Side-chain changes in a minibinder against a Deinococcus DUF86 protein

The binder covers a mostly helical surface of a DUF86 domain-containing protein from Deinococcus, where leucines, valines, a tryptophan and a histidine lie among acidic side chains. The binder itself is a 76-residue helical miniprotein.

Target: MTQVPDPVPYSHREKRWRWRVFDLLRAIDRVTAFTDSHTLSTFERDELAQDAALHGLARLGETTKFIPQSVQDTNPHVPWALLRDVRNLVSHDYFGIEVALVWHTARVELPALRPALQTLADGEAASGTAGQ

Starting binder: MLSREEKLDLIFEMTTEIVPPGSSFELFKQVFLVLKVAAGENDDITEEEAKEIMKKVGVEEEALKAYEKIKELVNQ

A model of the two together, with the target as the first chain:
């Protein structure tokens, strides 16, 4: 006598945002890889590296739009505003400030926020245990 | 005398000490600009204009300390 398995849960639509979190993680890893061989000084002189980093940052900003507000509200330790605003890094550039900001984002901000995104992707924060 | 590259690295290092991860991009921009003036790497605003910017950032004391330290290091 064999047990009939329970019906498959309705998880595919409710978990699409987790695929977007994995996309964020991959985009972060690509931006850090594109900048790994540089210093700020070499990055400032390398327009191709700058364009690659900016493209990755734009993808991060676009992908963040697809994370539901309810997920963002239940995970306030993730800097969602920073992630949404990263596409706004390019503005009128006085004296290389925007290049330094792109560099800071790629080398400091994104690595610092990656662990919170990894936890969210793994589902631990979605269970509500991250707040304890 | 510090090279331009050494000045840029110094400005960046001190900016990141003042502006922690998760801060606004505008705060980073303003502190970085102010410290470029201190290093003599900015010709578009004056020291007085940089000081006015420092009064408007939420880290005026830290920014002023870094400003003066950069001026000392650059003049060695």
């Amino acid at each position: 006598m064999t047990q009939v398995p329970d019906p498959v849960p309705y998880s595919h639509r409710e978990k699409r945002w987790r695929w977007r979190v994995f996309d964020l993680l991959r985009a972060i890893d690509r931006v850090t890889a594109f900048t790994d061989s540089h210093t700020l000084s070499t990055f400032e002189r390398d327009e191709l590296a700058q364009d690659a980093a900016l493209h990755g940052l734009a993808r991060l900003g676009e992908t963040t739009k697809f994370i539901p507000q309810s997920v963002q509200d239940t995970n306030p330790h993730v800097p969602w505003a920073l992630l949404r605003d990263v596409r706004n890094l390019v503005s009128h550039d006085y004296f290389g400030i925007e290049v330094a900001l792109v560099w800071h984002t790629a080398r400091v901000e994104l690595p610092a926020l990656r662990p919170a995104l990894q936890t969210l992707a793994d589902g631990e924060a979605a269970s509500g245990t991250a707040g304890q | 005398m510090l090279s331009r590259e050494e000045k840029l690295d110094l400005i960046f290092e001190m900016t990141t000490e003042i502006v922690p991860p998760g801060s606004s991009f505008e705060l980073f921009k303003q502190v970085f600009l102010v410290l470029k003036v201190a290093a003599g790497e900015n010709d578009d605003i004056t020291e007085e204009e940089a000081k006015e910017i420092m009064k408007k950032v939420g880290v005026e004391e830290e920014a002023l300390k870094a400003y003066e330290k950069i001026k000392e290091l650059v003049n060695q």

At the start, binder helix 1 runs past target L40, S41, E44 and R45 to W103 and H104. The following loop meets target E109, and helix 2 covers target L82 to L89 and F95 to H104. All structures here are computed, as is each change's effect on binding; nothing is measured. Each mutant is built on the running best and compared with it. Substituted residues always belong to the binder, and the partners they touch belong to the target.

The first mutant is F12Y, in helix 1, where the phenylalanine rests against target L40, W103 and H104. Scored against the target, it shows a large predicted gain in affinity and becomes the running best. Tyrosine keeps those contacts and adds a hydrogen bond to H104. The hydroxyl probably provides a polar anchor at no cost to ring packing.

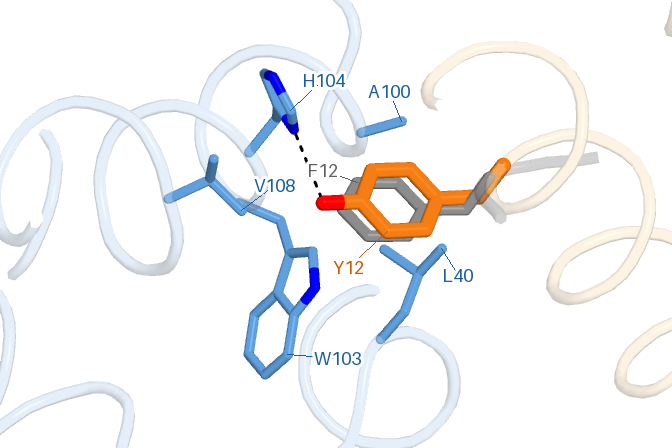
F12Y beside target L40, W103 and H104, with the old side chain gray, the new one orange and target residues blue. Each close-up shows one of several predicted models, with close polar atoms joined by dashes; the text counts only contacts that most of the models share.

L8I/P20N/F28L/F32Y alters L8, on target L40 and E44; loop residue P20, grazing E109; and, in helix 2, F28, on A100, L101 and H104, and F32, on A100. The binding outlook is likely strongly negative. No reliable bound arrangement emerges. Losing the broad F28 ring may contribute, but the substitutions cannot be separated.

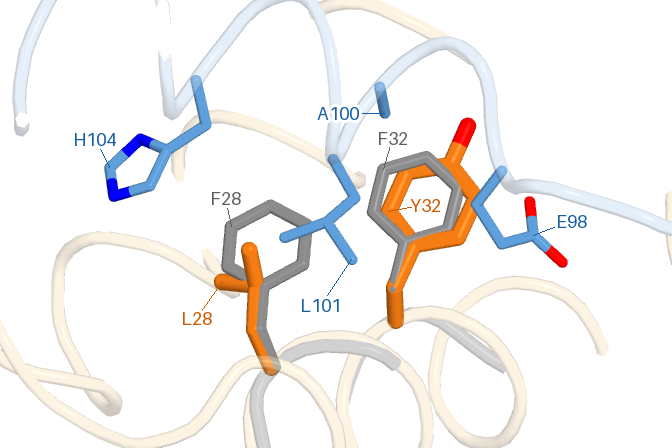
F32Y and F28L overlaid on the earlier pose, near target E98, A100, L101 and H104.

D9E/P21D/F28Y/F32M changes the same two phenylalanines, along with D9, hydrogen-bonded to target S41, and P21, against V108. What it does, basically, is sharply reduce predicted binding. The binder cannot be placed with confidence, so there are no new contacts to explain the loss.

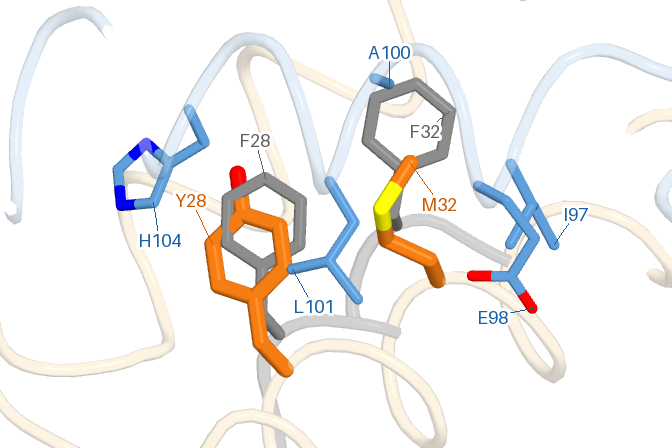
F28Y and F32M near target I97, A100, L101 and H104.

Y12F/F32L removes the hydroxyl bonded to target H104 and the ring touching A100. Against the target, it scores a large computed loss in affinity. Its position is uncertain, though undoing the earlier tyrosine gain is a plausible contributor.

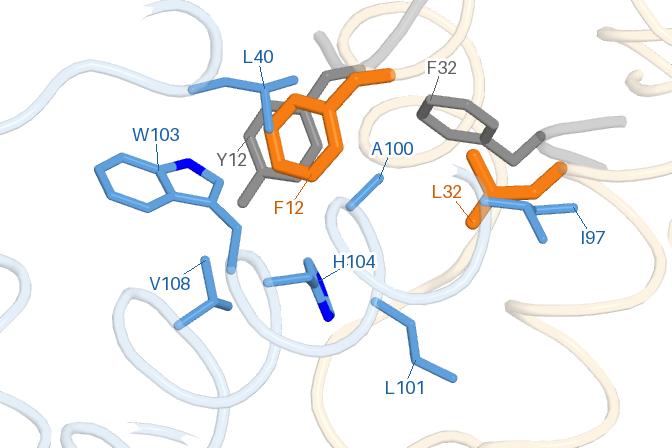
Y12F and F32L with target L40, A100, W103 and H104.

F28N alone replaces the ring lying across target A100, L101 and H104. The predicted binding outlook is strongly negative, and no dependable complex forms in the model. A small polar amide presumably cannot cover this largely nonpolar patch as phenylalanine does.

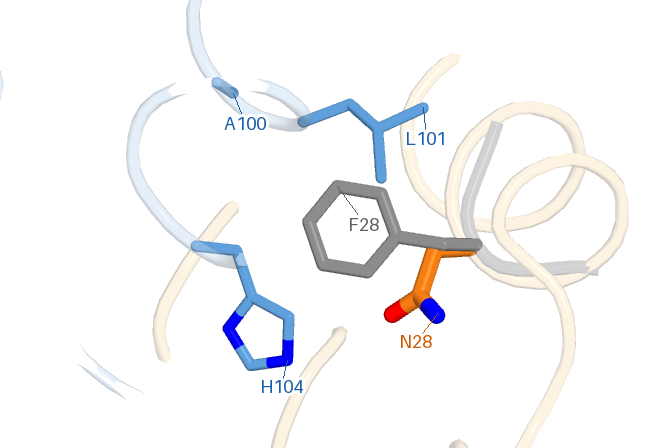
F28N overlaid on the earlier pose, beside target A100, L101 and H104.

M14K/M54A changes methionines in helices 1 and 3, neither in steady contact with the target. Its effect is to boost predicted binding, and both substitutions join F12Y in the running best. The new residues make no lasting contact either, so the interface does not explain the gain. An effect on the binder's own fold is possible.

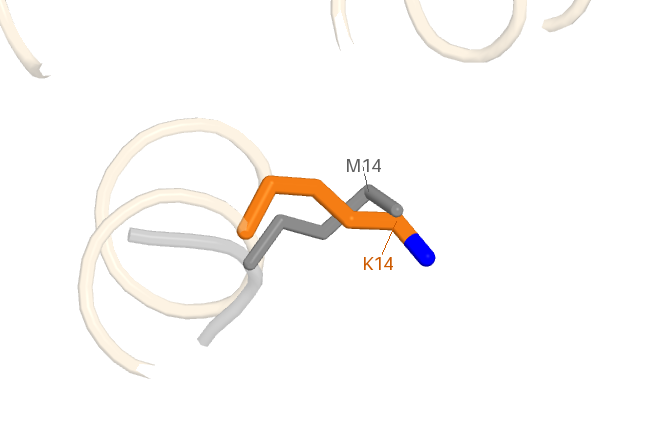
M14K, with no target residue near enough to draw.

R4I/Y12F replaces a helix 1 arginine, currently against target F95, and the tyrosine bonded to H104. Scoring predicts a loss in affinity. I4 has no steady partner, while F12 still meets L40, W103 and H104 without the hydrogen bond. Either lost interaction could matter.

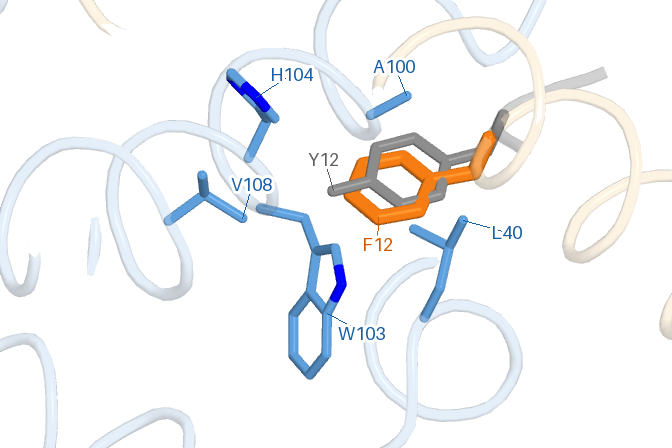
Y12F among target L40, W103 and H104.

Y12V/F32I puts beta-branched side chains in place of the tyrosine on target L40, W103 and H104 and the phenylalanine now on G96, I97 and A100. The outlook for binding is likely very poor. The model finds no convincing placement, perhaps because these compact residues lack the reach of the rings.

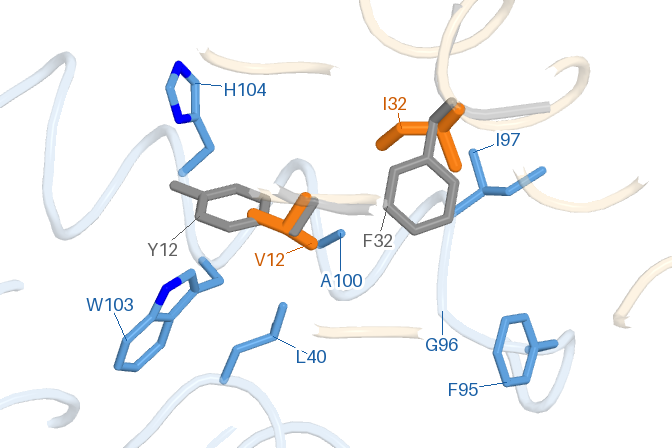
Y12V and F32I overlaid on the earlier pose, near target L40, I97, A100, W103 and H104.

Y12Q/F32L replaces the same two rings, with the same starting contacts. What it does is greatly reduce modelled binding. Q12 touches target L40 and W103 and bonds to the A100 backbone, while L32 keeps only A100. Binder T16 gains a hydrogen bond to target H104, but binder F28 and L33 lose A100 and I97, respectively. The new polar links apparently do not repay the lost packing.

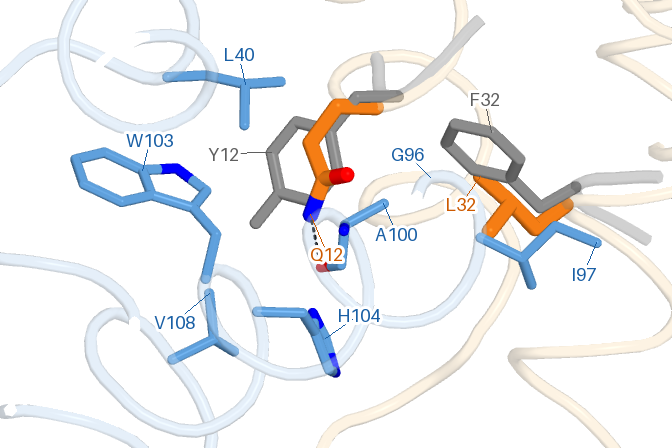
Y12Q and F32L with target L40, I97, A100, W103 and H104.

Y12F, on its own, deletes just the hydroxyl that bonds to target H104. Scored against the target, it gives a large predicted loss in affinity. The ring still meets L40, W103 and H104, which points to the hydrogen bond as tyrosine's advantage. The contacts do not explain why the loss is milder alongside R4I.

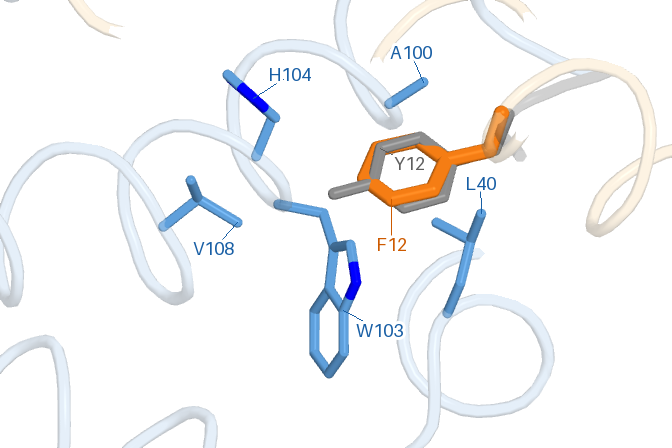
Y12F beside target L40, A100, W103, H104 and V108.

P21R/F28L/K36M/E41F changes P21, on target V108; F28, on A100, L101 and H104; K36, bonded to the Y94 backbone and touching F95 and I97; and binder loop residue E41, on F95. The computed binding outlook is strongly negative. No trustworthy pose results, as with the earlier mutant containing F28L, though neither isolates that substitution.

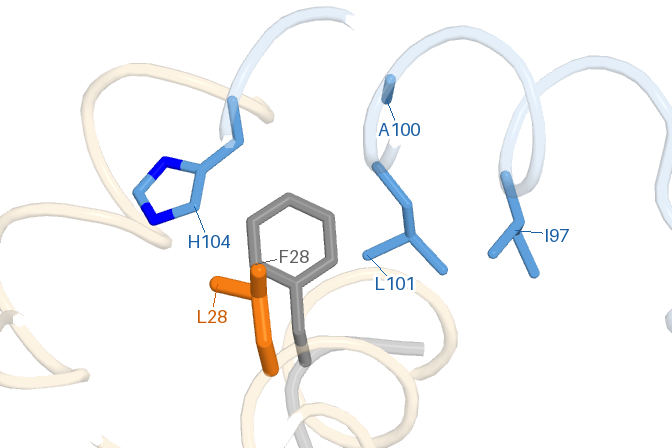
F28L near target I97, A100, L101 and H104.

D9K/F28Y/F32R/E41I replaces the aspartate bonded to target S41, both rings around A100, and the glutamate on F95. Basically, it reduces predicted binding. R32 touches A100 and forms a salt bridge with E98, Y28 keeps L101 and H104, K9 grazes L40, and I41 has no steady partner. Binder F25 gains target T105, but binder L8 leaves L40 and E44, and Y12 loses its bond to H104. A loosened helix 1 may outweigh the new charge pair.

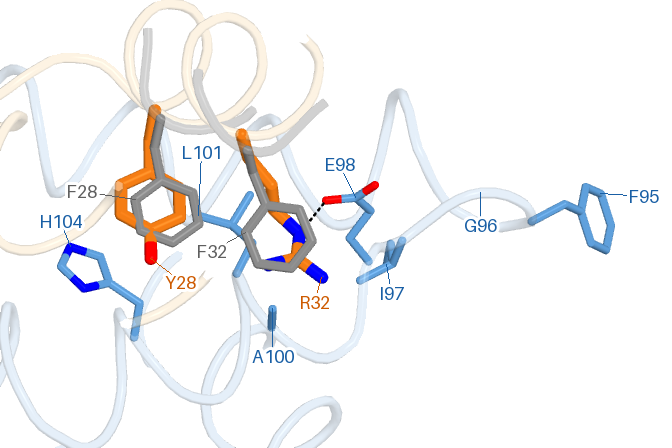
F28Y and F32R with target E98, A100, L101 and H104.

E5Q/N42Q/K51L/Y67F changes helix 1 residue E5, which touches target S41 and pairs with R45, plus loop, helix 3 and helix 4 residues without steady target contact. It scores a predicted gain in affinity, and all four substitutions enter the running best. Q5 stays against S41 and trades the salt bridge for hydrogen bonds to S41 and E44; the others remain out of contact. A neutral amide may suit acidic E44 better than glutamate does, although Q5 cannot be given sole credit.

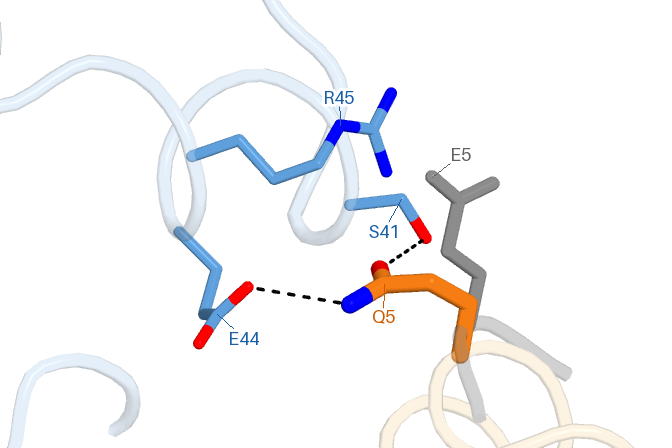
E5Q beside target S41, E44 and R45.

R4L/Q5M/T16S/P20D alters R4, now salt-bridged to target E44; Q5, bonded to S41 and E44; T16, on H104; and P20, near E109. The binding outlook is likely much worse, and the bound arrangement is unresolved. Leucine and methionine cannot reproduce the polar links to E44, and aspartate might repel E109.

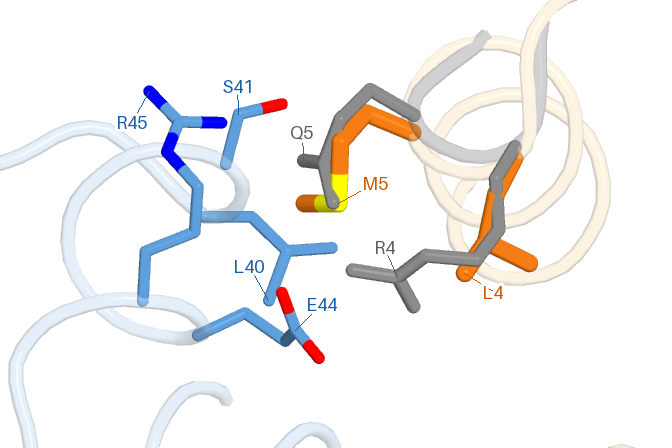
Q5M and R4L overlaid on the earlier pose, near target L40, S41, E44 and R45.

L8I moves the branch point of a side chain lying against target L40 and E44. What it does is leave predicted binding about as it was, and it is not carried forward. I8 only brushes those partners, and binder T16 loses target H104, suggesting some slack in these contacts.

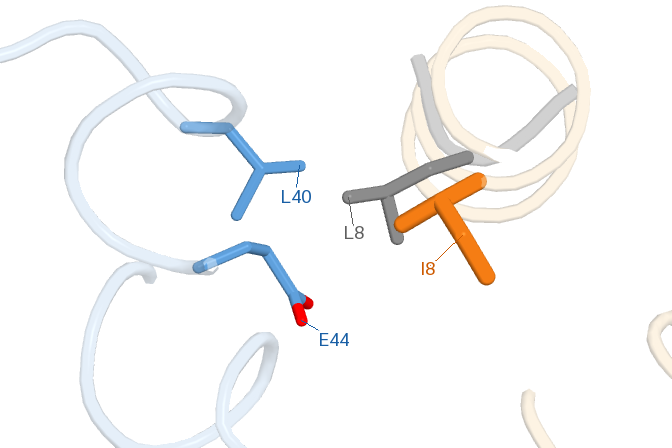
L8I beside target L40 and E44.

D9Y/P20N/F25Y/F32H changes D9, bonded to target S41; P20, near E109; F32, on E98 and A100; and F25 in helix 2, which nestles among L82, D85, V86, L89, L101 and T105 and bonds to D85 through its backbone. Scoring gives a large predicted loss in affinity. Y25 keeps the packing but loses the backbone bond, Y9 and N20 merely graze L40 and E109, respectively, and H32 retains A100. The missing hydrogen bonds may contribute, as may a hydroxyl in a mostly nonpolar pocket.

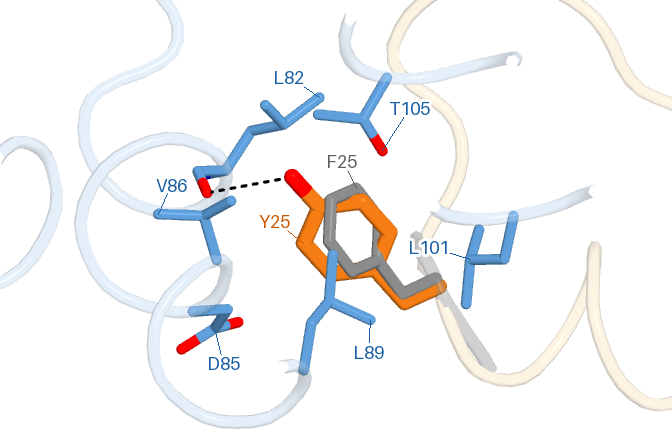
F25Y among target L82, D85, V86, L89, L101 and T105.

Y12D/P20G/F28Y/K36L replaces both rings that meet target H104, the proline near E109, and a lysine now paired with E98. The modelled binding outlook is strongly negative. D12 touches L40 and bonds to W103 but loses H104. Y28 keeps the old ring's partners, G20 skims H104 and E109, and L36 meets I97. Binder L8 gains target S41, and binder D9 bonds to T39 and the L40 backbone. These additions seemingly cannot offset losing the tyrosine and the salt bridge.

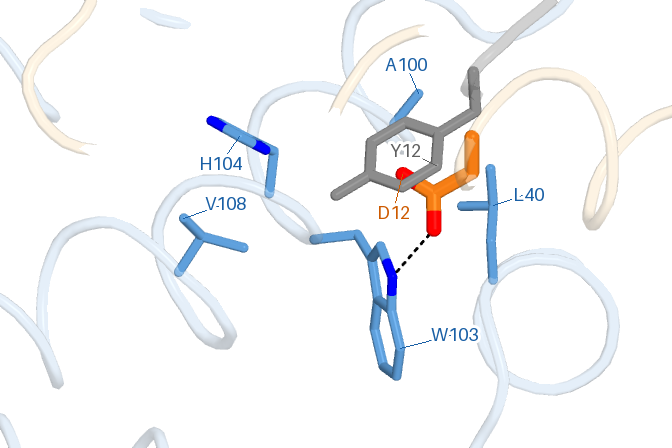
Y12D near target L40, W103 and H104.

Q5K/P20A changes the glutamine bonded to target S41 and E44 and the proline grazing E109. Basically, predicted binding stays about level, and the running best stands. K5 touches S41 without the hydrogen bonds, A20 still grazes E109, and binder R4 loses its salt bridge to E44. This polar network therefore looks dispensable, at least with lysine present.

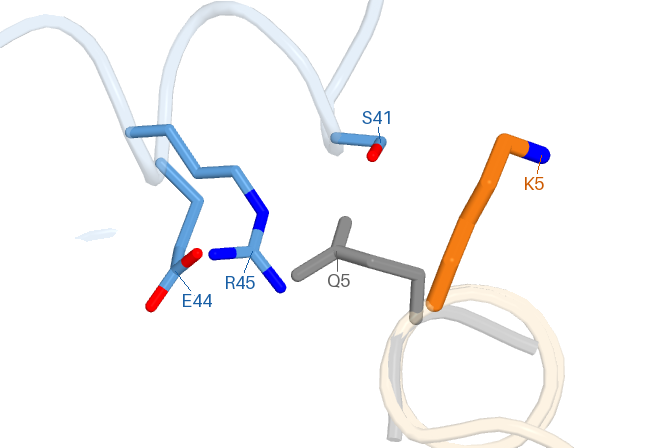
Q5K beside target S41, E44 and R45.

F25H puts a smaller, more polar ring into the pocket lined by target L82, D85, V86, L89, L101 and T105. Against the target, it scores a computed loss in affinity. H25 keeps L82, L89 and L101 and bonds to E109, while the backbone of binder G22 loses its own bond to E109. Histidine probably fills the pocket less well, and its new bond only replaces another.

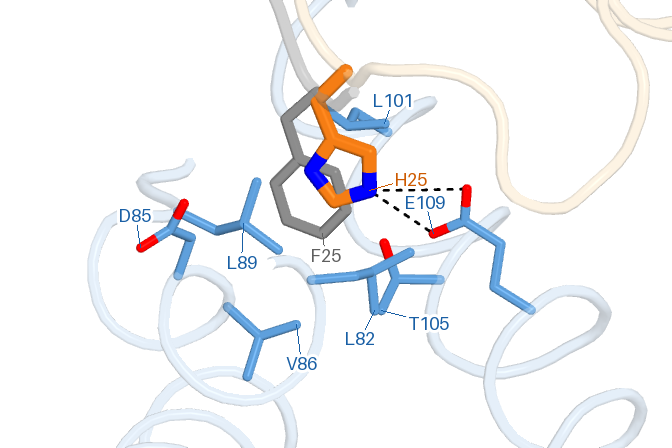
F25H with target L82, L89, L101 and E109.

The overall best design carries E5Q/F12Y/M14K/N42Q/K51L/M54A/Y67F. It is predicted to bind far better than the start, and its interface is modelled with confidence.

Final binder: MLSRQEKLDLIYEKTTEIVPPGSSFELFKQVFLVLKVAAGEQDDITEEEALEIAKKVGVEEEALKAFEKIKELVNQ

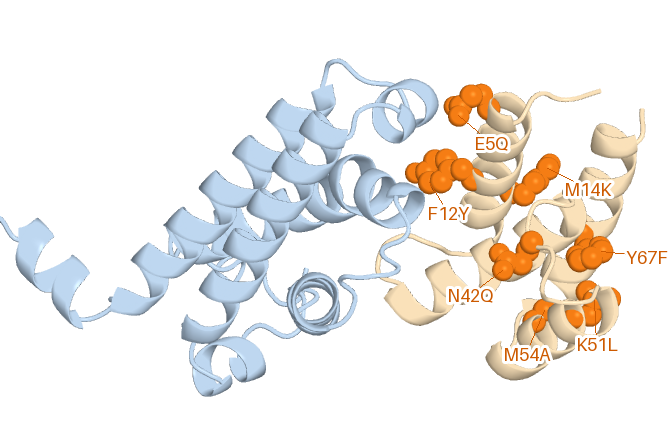
The final complex, with the target pale blue, the binder pale orange and side chains that differ from the start as orange spheres.

The predictions favor an aromatic core at binder positions 12, 25 and 28. Tyrosine at 12 covers target L40 and W103 while hydrogen-bonding to H104. Phenylalanine at 25 fills the pocket around target L82, V86 and L89, and phenylalanine at 28 spans A100, L101 and H104. Phenylalanine at 32, over target A100, also looks worth keeping, though it is only ever changed alongside other residues.

Around that core, the favored design is polar, with binder R4, Q5 and D9 facing target S41 and E44, K36 facing E98, and the G22 backbone meeting E109. The models tolerate isoleucine at 8, and lysine at 5 together with alanine at 20. They argue against removing the hydroxyl at 12, putting smaller polar residues at 25 or 28, and giving up ring packing in exchange for new polar contacts.